Fitting a nanobody to a Rhizobium DUF6894 protein

The surface this nanobody covers combines helices, a stretch of strand and neighboring loops. It belongs to the target, a DUF6894 domain-containing protein from Rhizobium.

Target sequence: MSLYYFHVVGQKSKIEDLEGTDCADLGAATAEAIANARDLMAHAIRQGRDRSSRSIEVRDADGTIVLTVPFRQAISEAE

Starting nanobody: DVQLVESGGGLVQPGGSLRLSCAASESISSIDVMAWYRQGPGEQRELVAVILGETNTNYADSVKGRFTISRDNAKNMVYLLMSNLRPEDTAVYYCNRLYSEPWGQGTQVTVSS

Predicted complex (target, then binder):
């Protein structure tokens, strides 16, 4: 288990994850980031807002960025 | 539901290189996280690398700088390029969607003199 932080970043804003989440490995942290992105987009849509330009910035306990998931990458594009 | 077939394993000397392939029976969505795992003798299966889309990758510390995961969505293929191989990389390697079942047969990689 390792502690990862899931910050929500946009062009002019950052919402810091101060608590963090214990994840079994990087795969679990990746899945959590994708789920968070989808949840935030879904809530925003219910409020009439498009937040899809934001990203989840995943950092480890040392503060190193280990993954950045653009919200749009968490959903399918047209094929 | 998606069947994944690993191939490309073999016997290689320390310091060598090997490219593993993973063929999917159906289209792999760009939003699926694809992963390579490995399991050495008597060990638990461990996550080695993940890829989201075509460029968003990350690796276990033990393989950073030596392994590269990639995917070709047009061919429904996922790859693992292994360089500077060490005996401790000896394992059966598996490809799957992240945290998905079932597992394929895997492909054996043996690094030995």
């Amino acid at each position: 288990m390792s502690l990862y932080y899931f910050h929500v970043v946009g062009q002019k804003s950052k919402i810091e994850d101060l608590e963090g989440t214990d994840c079994a490995d990087l795969g679990a942290a990746t899945a959590e980031a994708i789920a968070n992105a989808r949840d935030l987009m879904a809530h925003a849509i219910r409020q009439g807002r498009d937040r899809s330009s934001r990203s989840i910035e995943v950092r480890d306990a040392d503060g190193t960025i280990v993954l950045t998931v653009p919200f749009r990458q968490a959903i399918s594009e047209a094929e | 539901d998606v069947q994944l077939v690993e191939s490309g394993g073999g016997l290689v000397q320390p310091g060598g290189s090997l490219r593993l392939s993973c063929a999917a029976s159906e289209s792999i969505s760009s939003i699926d996280v694809m992963a390579w795992y490995r399991q050495g003798p008597g060990e638990q299966r461990e996550l080695v690398a993940v890829i989201l889309g075509e460029t968003n990758t990350n690796y276990a510390d033990s393989v950073k700088g030596r392994f590269t995961i990639s995917r070709d969505n047009a061919k429904n293929m996922v790859y693992l390029l292994m360089s500077n191989l060490r005996p401790e990389d000896t394992a059966v390697y598996y490809c799957n969607r992240l945290y998905s079942e079932p597992w394929g047969q895997g492909t054996q990689v043996t690094v030995s003199s």

Every structure and change in binding described here is computed, with nothing measured at the bench. Each candidate is made from the best design so far, called the parent, and compared with it. Mutations are always in the binder, whose variable loops are CDR1, CDR2 and CDR3. Numbering runs sequentially along each chain, without an antibody scheme.

1. Problem: The starting nanobody cannot be placed reliably on the target, so L98 in its CDR3 has no known partners. What does L98I do? Solution: Predicted binding is essentially unchanged, and the parent stays. The placement remains uncertain, so this swap of similar side chains reveals little about the position.

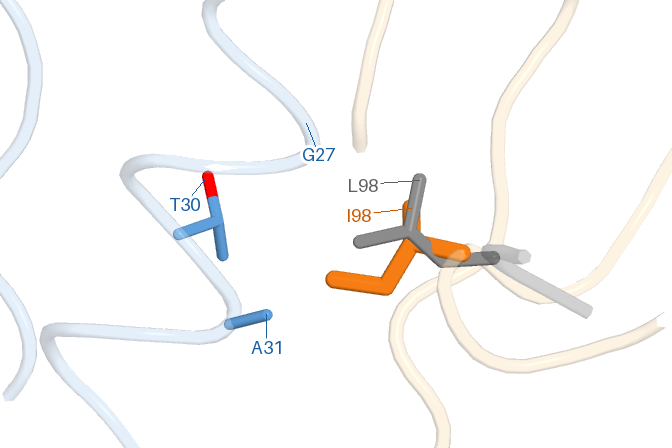
L98I near target G27, T30 and A31, with the old side chain in gray, the new one in orange and target residues in blue. Each close-up shows one of several predicted models, with close polar atoms joined by dashes; a bond that most other predictions lack is treated as absent in the text.

2. Problem: Binder T57, in CDR2, also has no dependable contacts. What happens when T57S removes a methyl group? Solution: The mutation is predicted to improve binding, and this candidate becomes the parent. The nanobody now settles into a defined position, with S57 grazing target L67. So faint a contact does not explain the gain by itself.

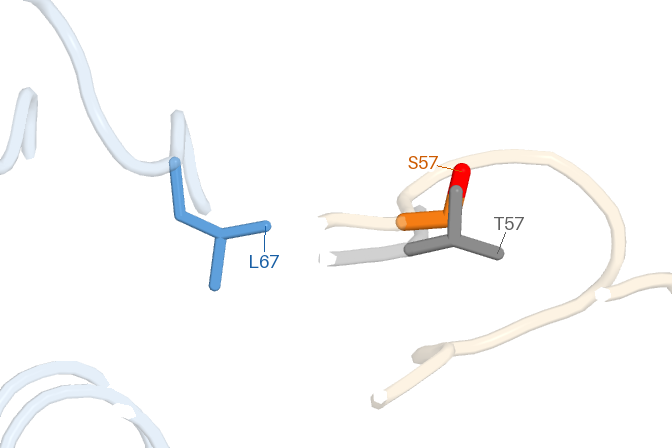
T57S beside target L67.

3. Problem: L52, in the binder's CDR2, rests against target V69 and Q73. How does L52V fare? Solution: It is predicted to weaken binding and is dropped. The binder can no longer be placed with confidence. Valine is still hydrophobic, but may be too short to reach the surface that leucine covers.

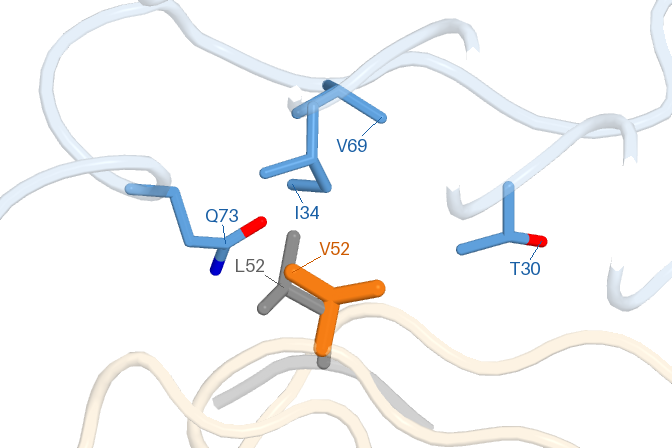
L52V with target T30, I34, V69 and Q73.

4. Problem: Next door, binder G53 just brushes target Q73. What comes of adding a small polar side chain with G53S? Solution: The change is predicted to be damaging, so the parent stands. With no trustworthy arrangement of the complex, there are no contacts to explain why.

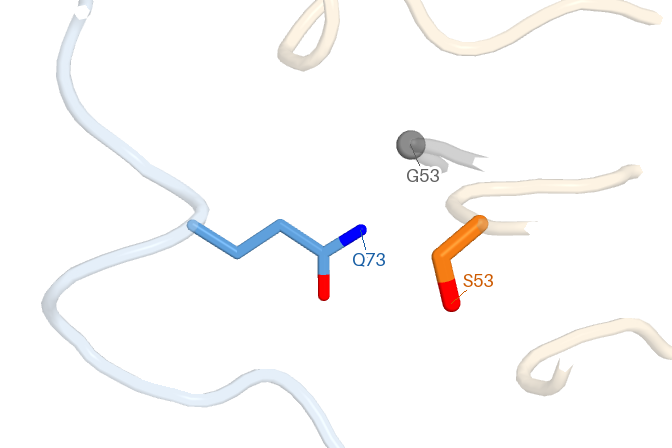
G53S beside target Q73.

5. Problem: Binder S29 in CDR1 and E54 and T55 in CDR2 make no lasting target contact, while Y59, also in CDR2, skims target L26. What does S29R+E54D+T55G+Y59L do? Solution: The set is predicted to strengthen binding, and all four mutations carry forward. D54 lies against target P70 and Q73, and its backbone hydrogen-bonds to Q73. R29 and G55 find no regular partner, and L59 still skims L26. Elsewhere, binder L98 gains target T30, binder I31 loses target A74, and binder N56 loses both its contact with target L67 and its hydrogen bond to Q73. CDR2 may sit better this way, but no single mutation can take the credit.

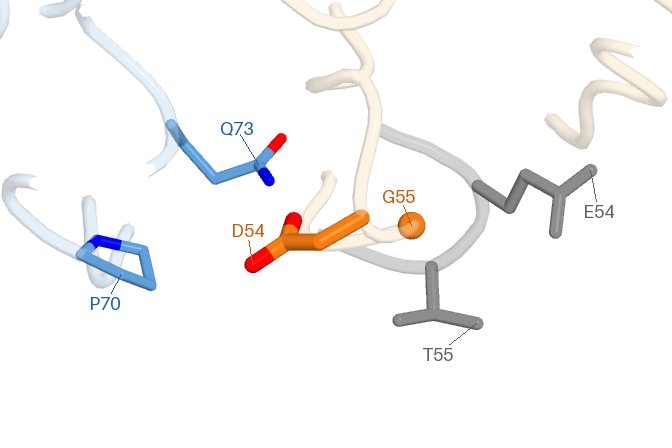
E54D and T55G near target P70 and Q73, with the old binder superimposed on the new pose.

6. Problem: I31, in the binder's CDR1, leans on target loop residues I75 and S76. Does moving its branch point with I31L matter? Solution: The swap is predicted to impair binding, and isoleucine stays. Leucine keeps both partners and adds target A74, so the contacts do not account for the loss. Isoleucine's shape may simply suit this spot better.

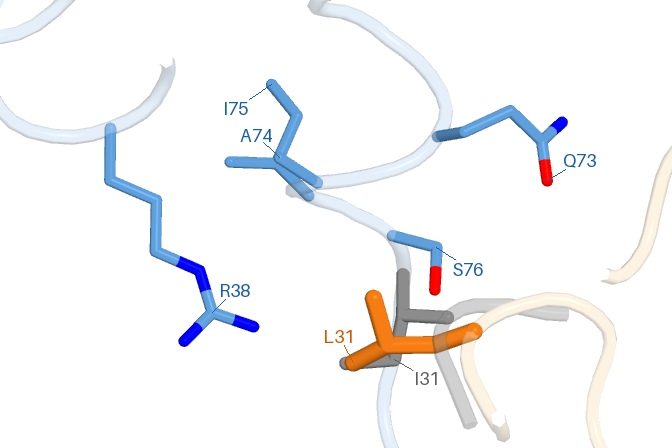
I31L among target R38, Q73, A74, I75 and S76.

7. Problem: Binder V50, in CDR2, sits against target L26. What does the extra carbon of V50I bring? Solution: It is predicted to weaken binding and is not kept. Isoleucine reaches target T30 and L67 as well as L26. Touching more residues need not mean fitting better, and the added bulk may crowd this patch.

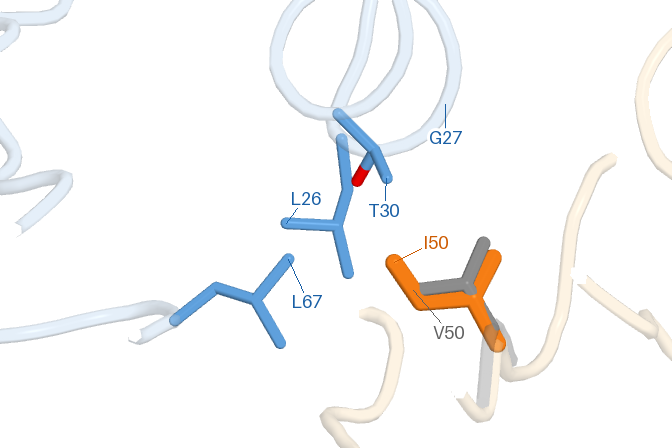
V50I with target L26, G27, T30 and L67.

8. Problem: Y99, in the binder's CDR3, covers target helix residues G27, A28 and A31 and hydrogen-bonds to the backbone of A28. What if Y99F removes its hydroxyl? Solution: The mutation is predicted to be tolerated, with no real gain, so the parent remains. Phenylalanine covers the same residues without the hydrogen bond, which suggests that the bond contributes little.

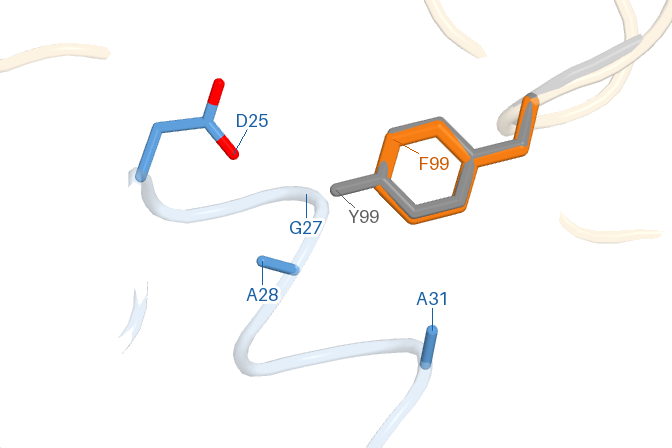
Y99F near target D25, G27, A28 and A31.

9. Problem: Binder N58, in CDR2, presses on target L26 and hydrogen-bonds to the backbone of target V66. What follows when N58G deletes its side chain? Solution: This is predicted to improve binding greatly, and the candidate becomes the parent. G58 makes only glancing contact with target L26, V66 and L67. Binder N56 trades a hydrogen bond to the backbone of target T68 for packing against that residue, and binder D61 comes near the similarly negative target D60. These contacts do not obviously explain such a gain. Glycine may relieve crowding or let the backbone settle more comfortably beside the target's strand.

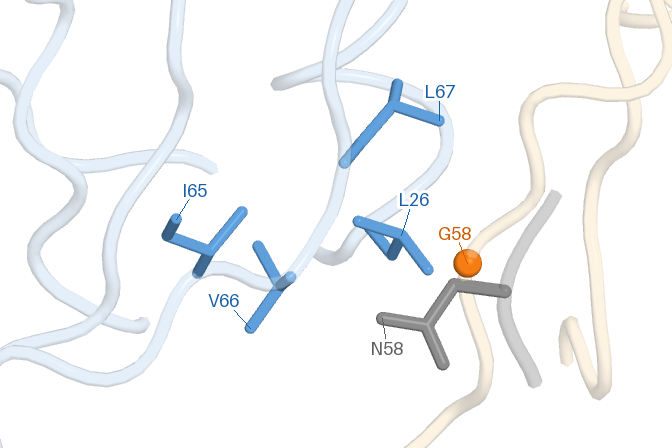
N58G with target L26, I65, V66 and L67.

10. Problem: Binder L98 now rests on G27 and T30 of the target helix. How does this spot take the positive charge of L98K? Solution: The mutation is predicted to be severely damaging, and leucine stays. Lysine keeps G27 but loses T30, and binder Y99 loses its hydrogen bond to target A28. A likely cost is holding a charged group near a surface that offers it no partner.

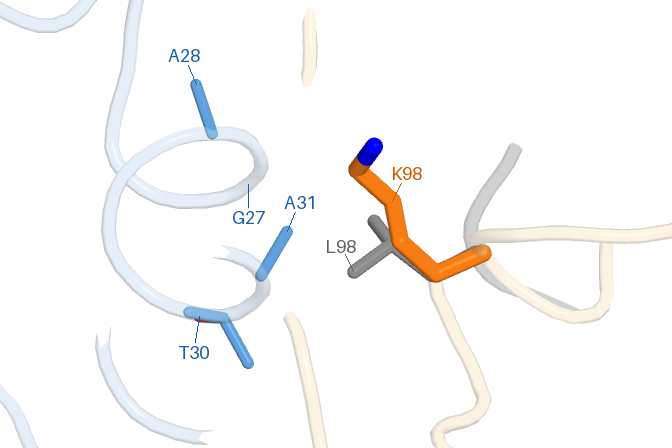
L98K against target G27, A28, T30 and A31.

11. Problem: What about L98S, which swaps the same leucine over target G27 and T30 for a small, uncharged residue? Solution: Serine is predicted to impair binding and is set aside. It has no consistent target contact, and the bond from binder Y99 to target A28 again disappears. The position seems to need enough nonpolar bulk to reach the helix.

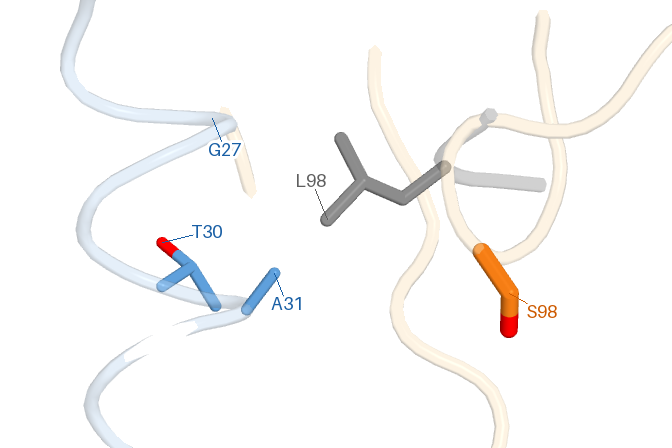
L98S near target G27, T30 and A31.

12. Problem: In the current parent, Y99 lies over target G27 and A28 and hydrogen-bonds to the A28 backbone. How does Y99F behave in this setting? Solution: Once more it is predicted to be tolerated, leaving the parent in place. The ring touches target G27, A28 and A31, and the hydroxyl again looks dispensable.

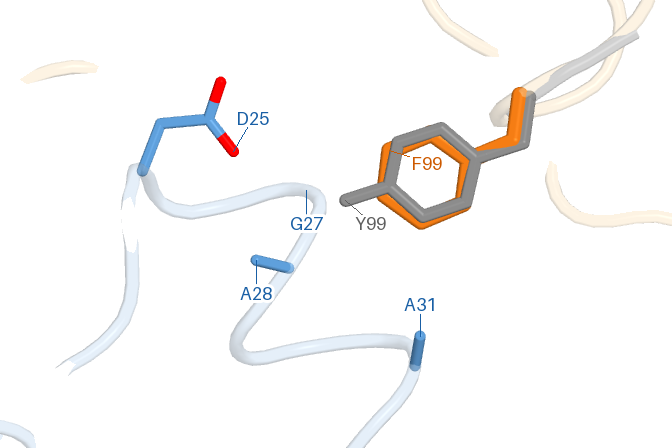
Y99F with target D25, G27, A28 and A31.

13. Problem: Binder D54 sits against target Q73 and hydrogen-bonds to it through its own backbone. What does the large ring of D54W do? Solution: It is predicted to weaken binding, so aspartate remains. Tryptophan keeps those interactions, reaches target P70 and R72, and adds a hydrogen bond to Q73. Binder N56 also gains target P70 and a bond to the backbone of target T68. The richer contacts leave the loss unexplained.

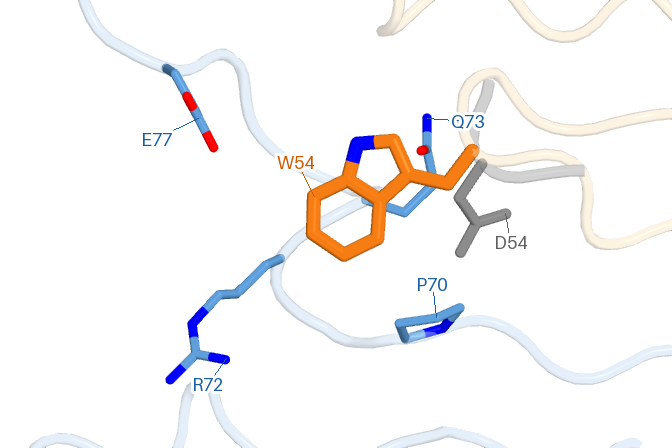
D54W among target P70, R72, Q73 and E77.

14. Problem: The backbone of binder S30, in CDR1, hydrogen-bonds to target Q73. In CDR2, L52 meets target V69 and Q73, S57 and G58 graze target V66 and L67, and G58 also brushes target L26. What does S30L+L52G+S57G+G58R do? Solution: The combination is predicted to impair binding sharply and is discarded. The nanobody sits differently, with L30, G52 and G57 making no sustained contact. R58 lies on target L26 and V66 and bonds to the backbone of target I65. Losing leucine at 52 and adding bulk at 58 are plausible causes, but cannot be separated from the other changes.

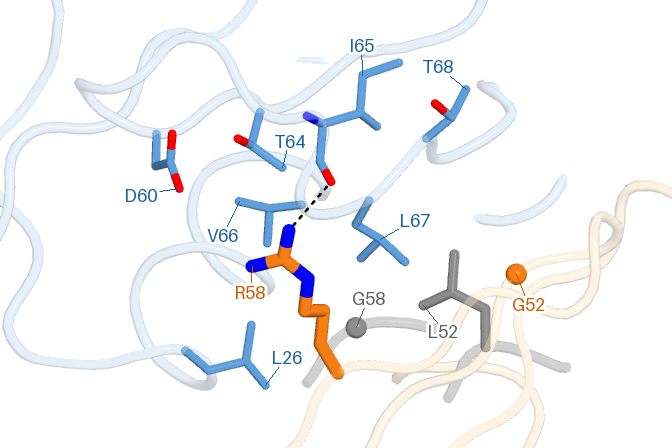
G58R and L52G with target L26, D60, T64, I65, V66, L67 and T68.

15. Problem: Binder Y99 still covers target G27 and A28 and bonds to the latter's backbone. What if Y99G removes the whole side chain? Solution: The change is predicted to be tolerated, and the parent is retained. G99 has no stable target contact, while binder framework residue L47 picks up target G27. Either the ring contributes little or the new contact makes up for it.

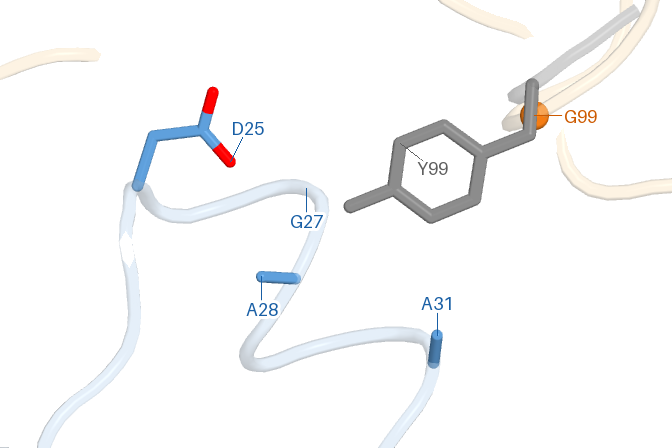
Y99G near target D25, G27, A28 and A31.

16. Problem: Binder G58 lightly touches target L26, V66 and L67. How does G58W fare? Solution: Tryptophan is predicted to be highly damaging, and glycine stays. No reliable placement emerges. Together with the gain from removing asparagine, this suggests that the position has little room for a side chain or needs glycine's flexible backbone.

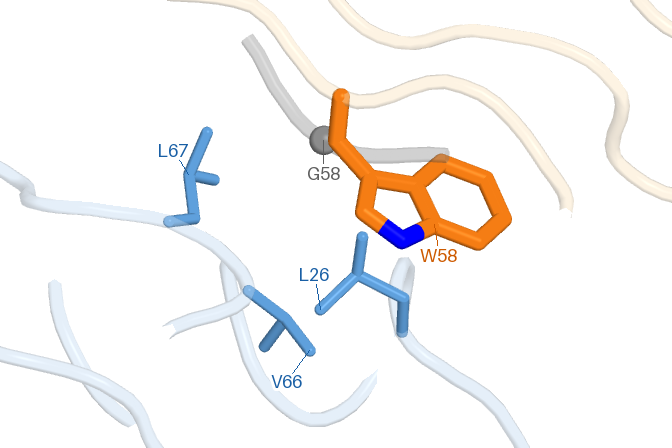
G58W beside target L26, V66 and L67.

17. Problem: In the binder's CDR2, L52 contacts target V69 and Q73, D54 touches and bonds to Q73, N56 rests on target T68, and S57 skims target V66 and L67. What comes of L52W+D54H+N56R+S57T? Solution: The set is predicted to weaken binding greatly and is dropped. The binder's position becomes uncertain. All four side chains grow, which may overcrowd the loop, and S57T reverses an earlier favorable mutation, but the blame cannot be assigned to any one.

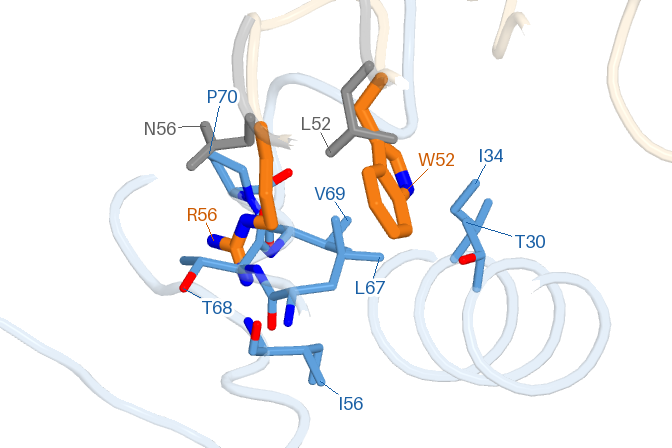
N56R and L52W, with the variant superimposed on the parent's pose, near target T30, I34, I56, L67, T68, V69 and P70.

18. Problem: Binder G53 still makes only faint contact with target Q73. What does G53H do? Solution: Histidine is predicted to be advantageous, and this candidate becomes the parent. The backbone of H53 hydrogen-bonds to Q73, while binder S30 loses its own bond there. Histidine may therefore act by adjusting the loop's shape. Serine was tried in a different parent, so the contrast could reflect either the residue or its surroundings.

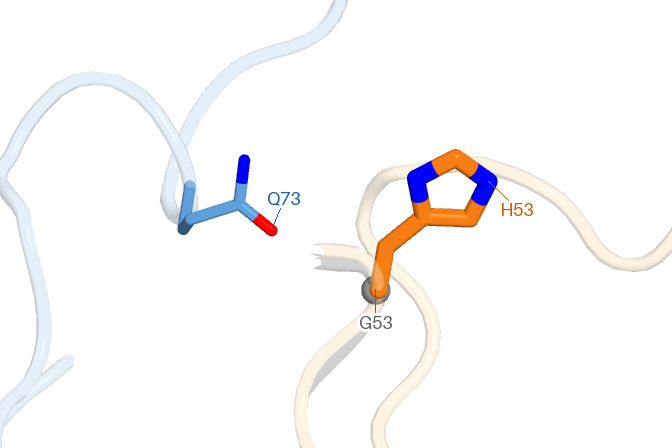
G53H beside target Q73.

The best design overall is candidate 18, carrying S29R+G53H+E54D+T55G+T57S+N58G+Y59L. It has a confidently modelled interface and is predicted to bind far better than the starting nanobody.

Final sequence: DVQLVESGGGLVQPGGSLRLSCAASESIRSIDVMAWYRQGPGEQRELVAVILHDGNSGLADSVKGRFTISRDNAKNMVYLLMSNLRPEDTAVYYCNRLYSEPWGQGTQVTVSS

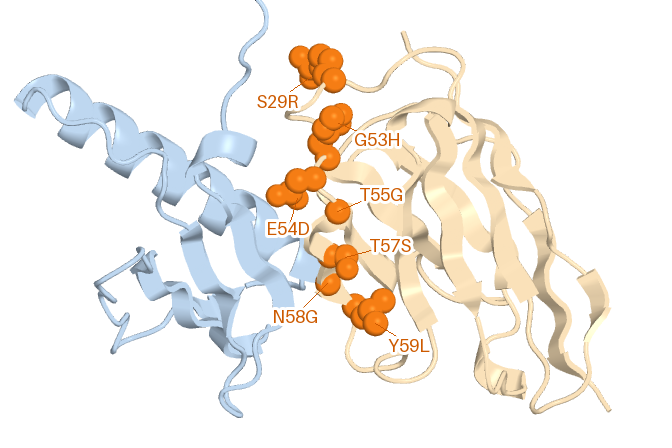
The final complex, with the target in pale blue, the binder in pale orange and the side chains that differ from the start as orange spheres.

So what does this target want? The predictions favor medium-sized hydrophobic side chains on the binder: L98 on target G27 and T30, L52 on target V69 and Q73, V50 on target L26 and L67, and I31 on target I75 and S76. Shape seems to matter, since even close relatives fare worse at binder positions 31, 50 and 52. Binder V33 on target T30, binder L47 on target L26 and a salt bridge from binder K64 to target D60 add to the interface, though none is tested by mutation.

In CDR2, the predictions favor H53 and D54, whose backbones hydrogen-bond to target Q73, and small residues along the target's strand: serine at 57 and especially glycine at 58. Binder position 99 appears permissive despite its contacts. They argue against charged or small polar residues at binder position 98, shortening 52, and tryptophan at 54 or 58. Extra contacts alone are a poor guide here, as several candidates touch more of the target yet are predicted to bind it less well.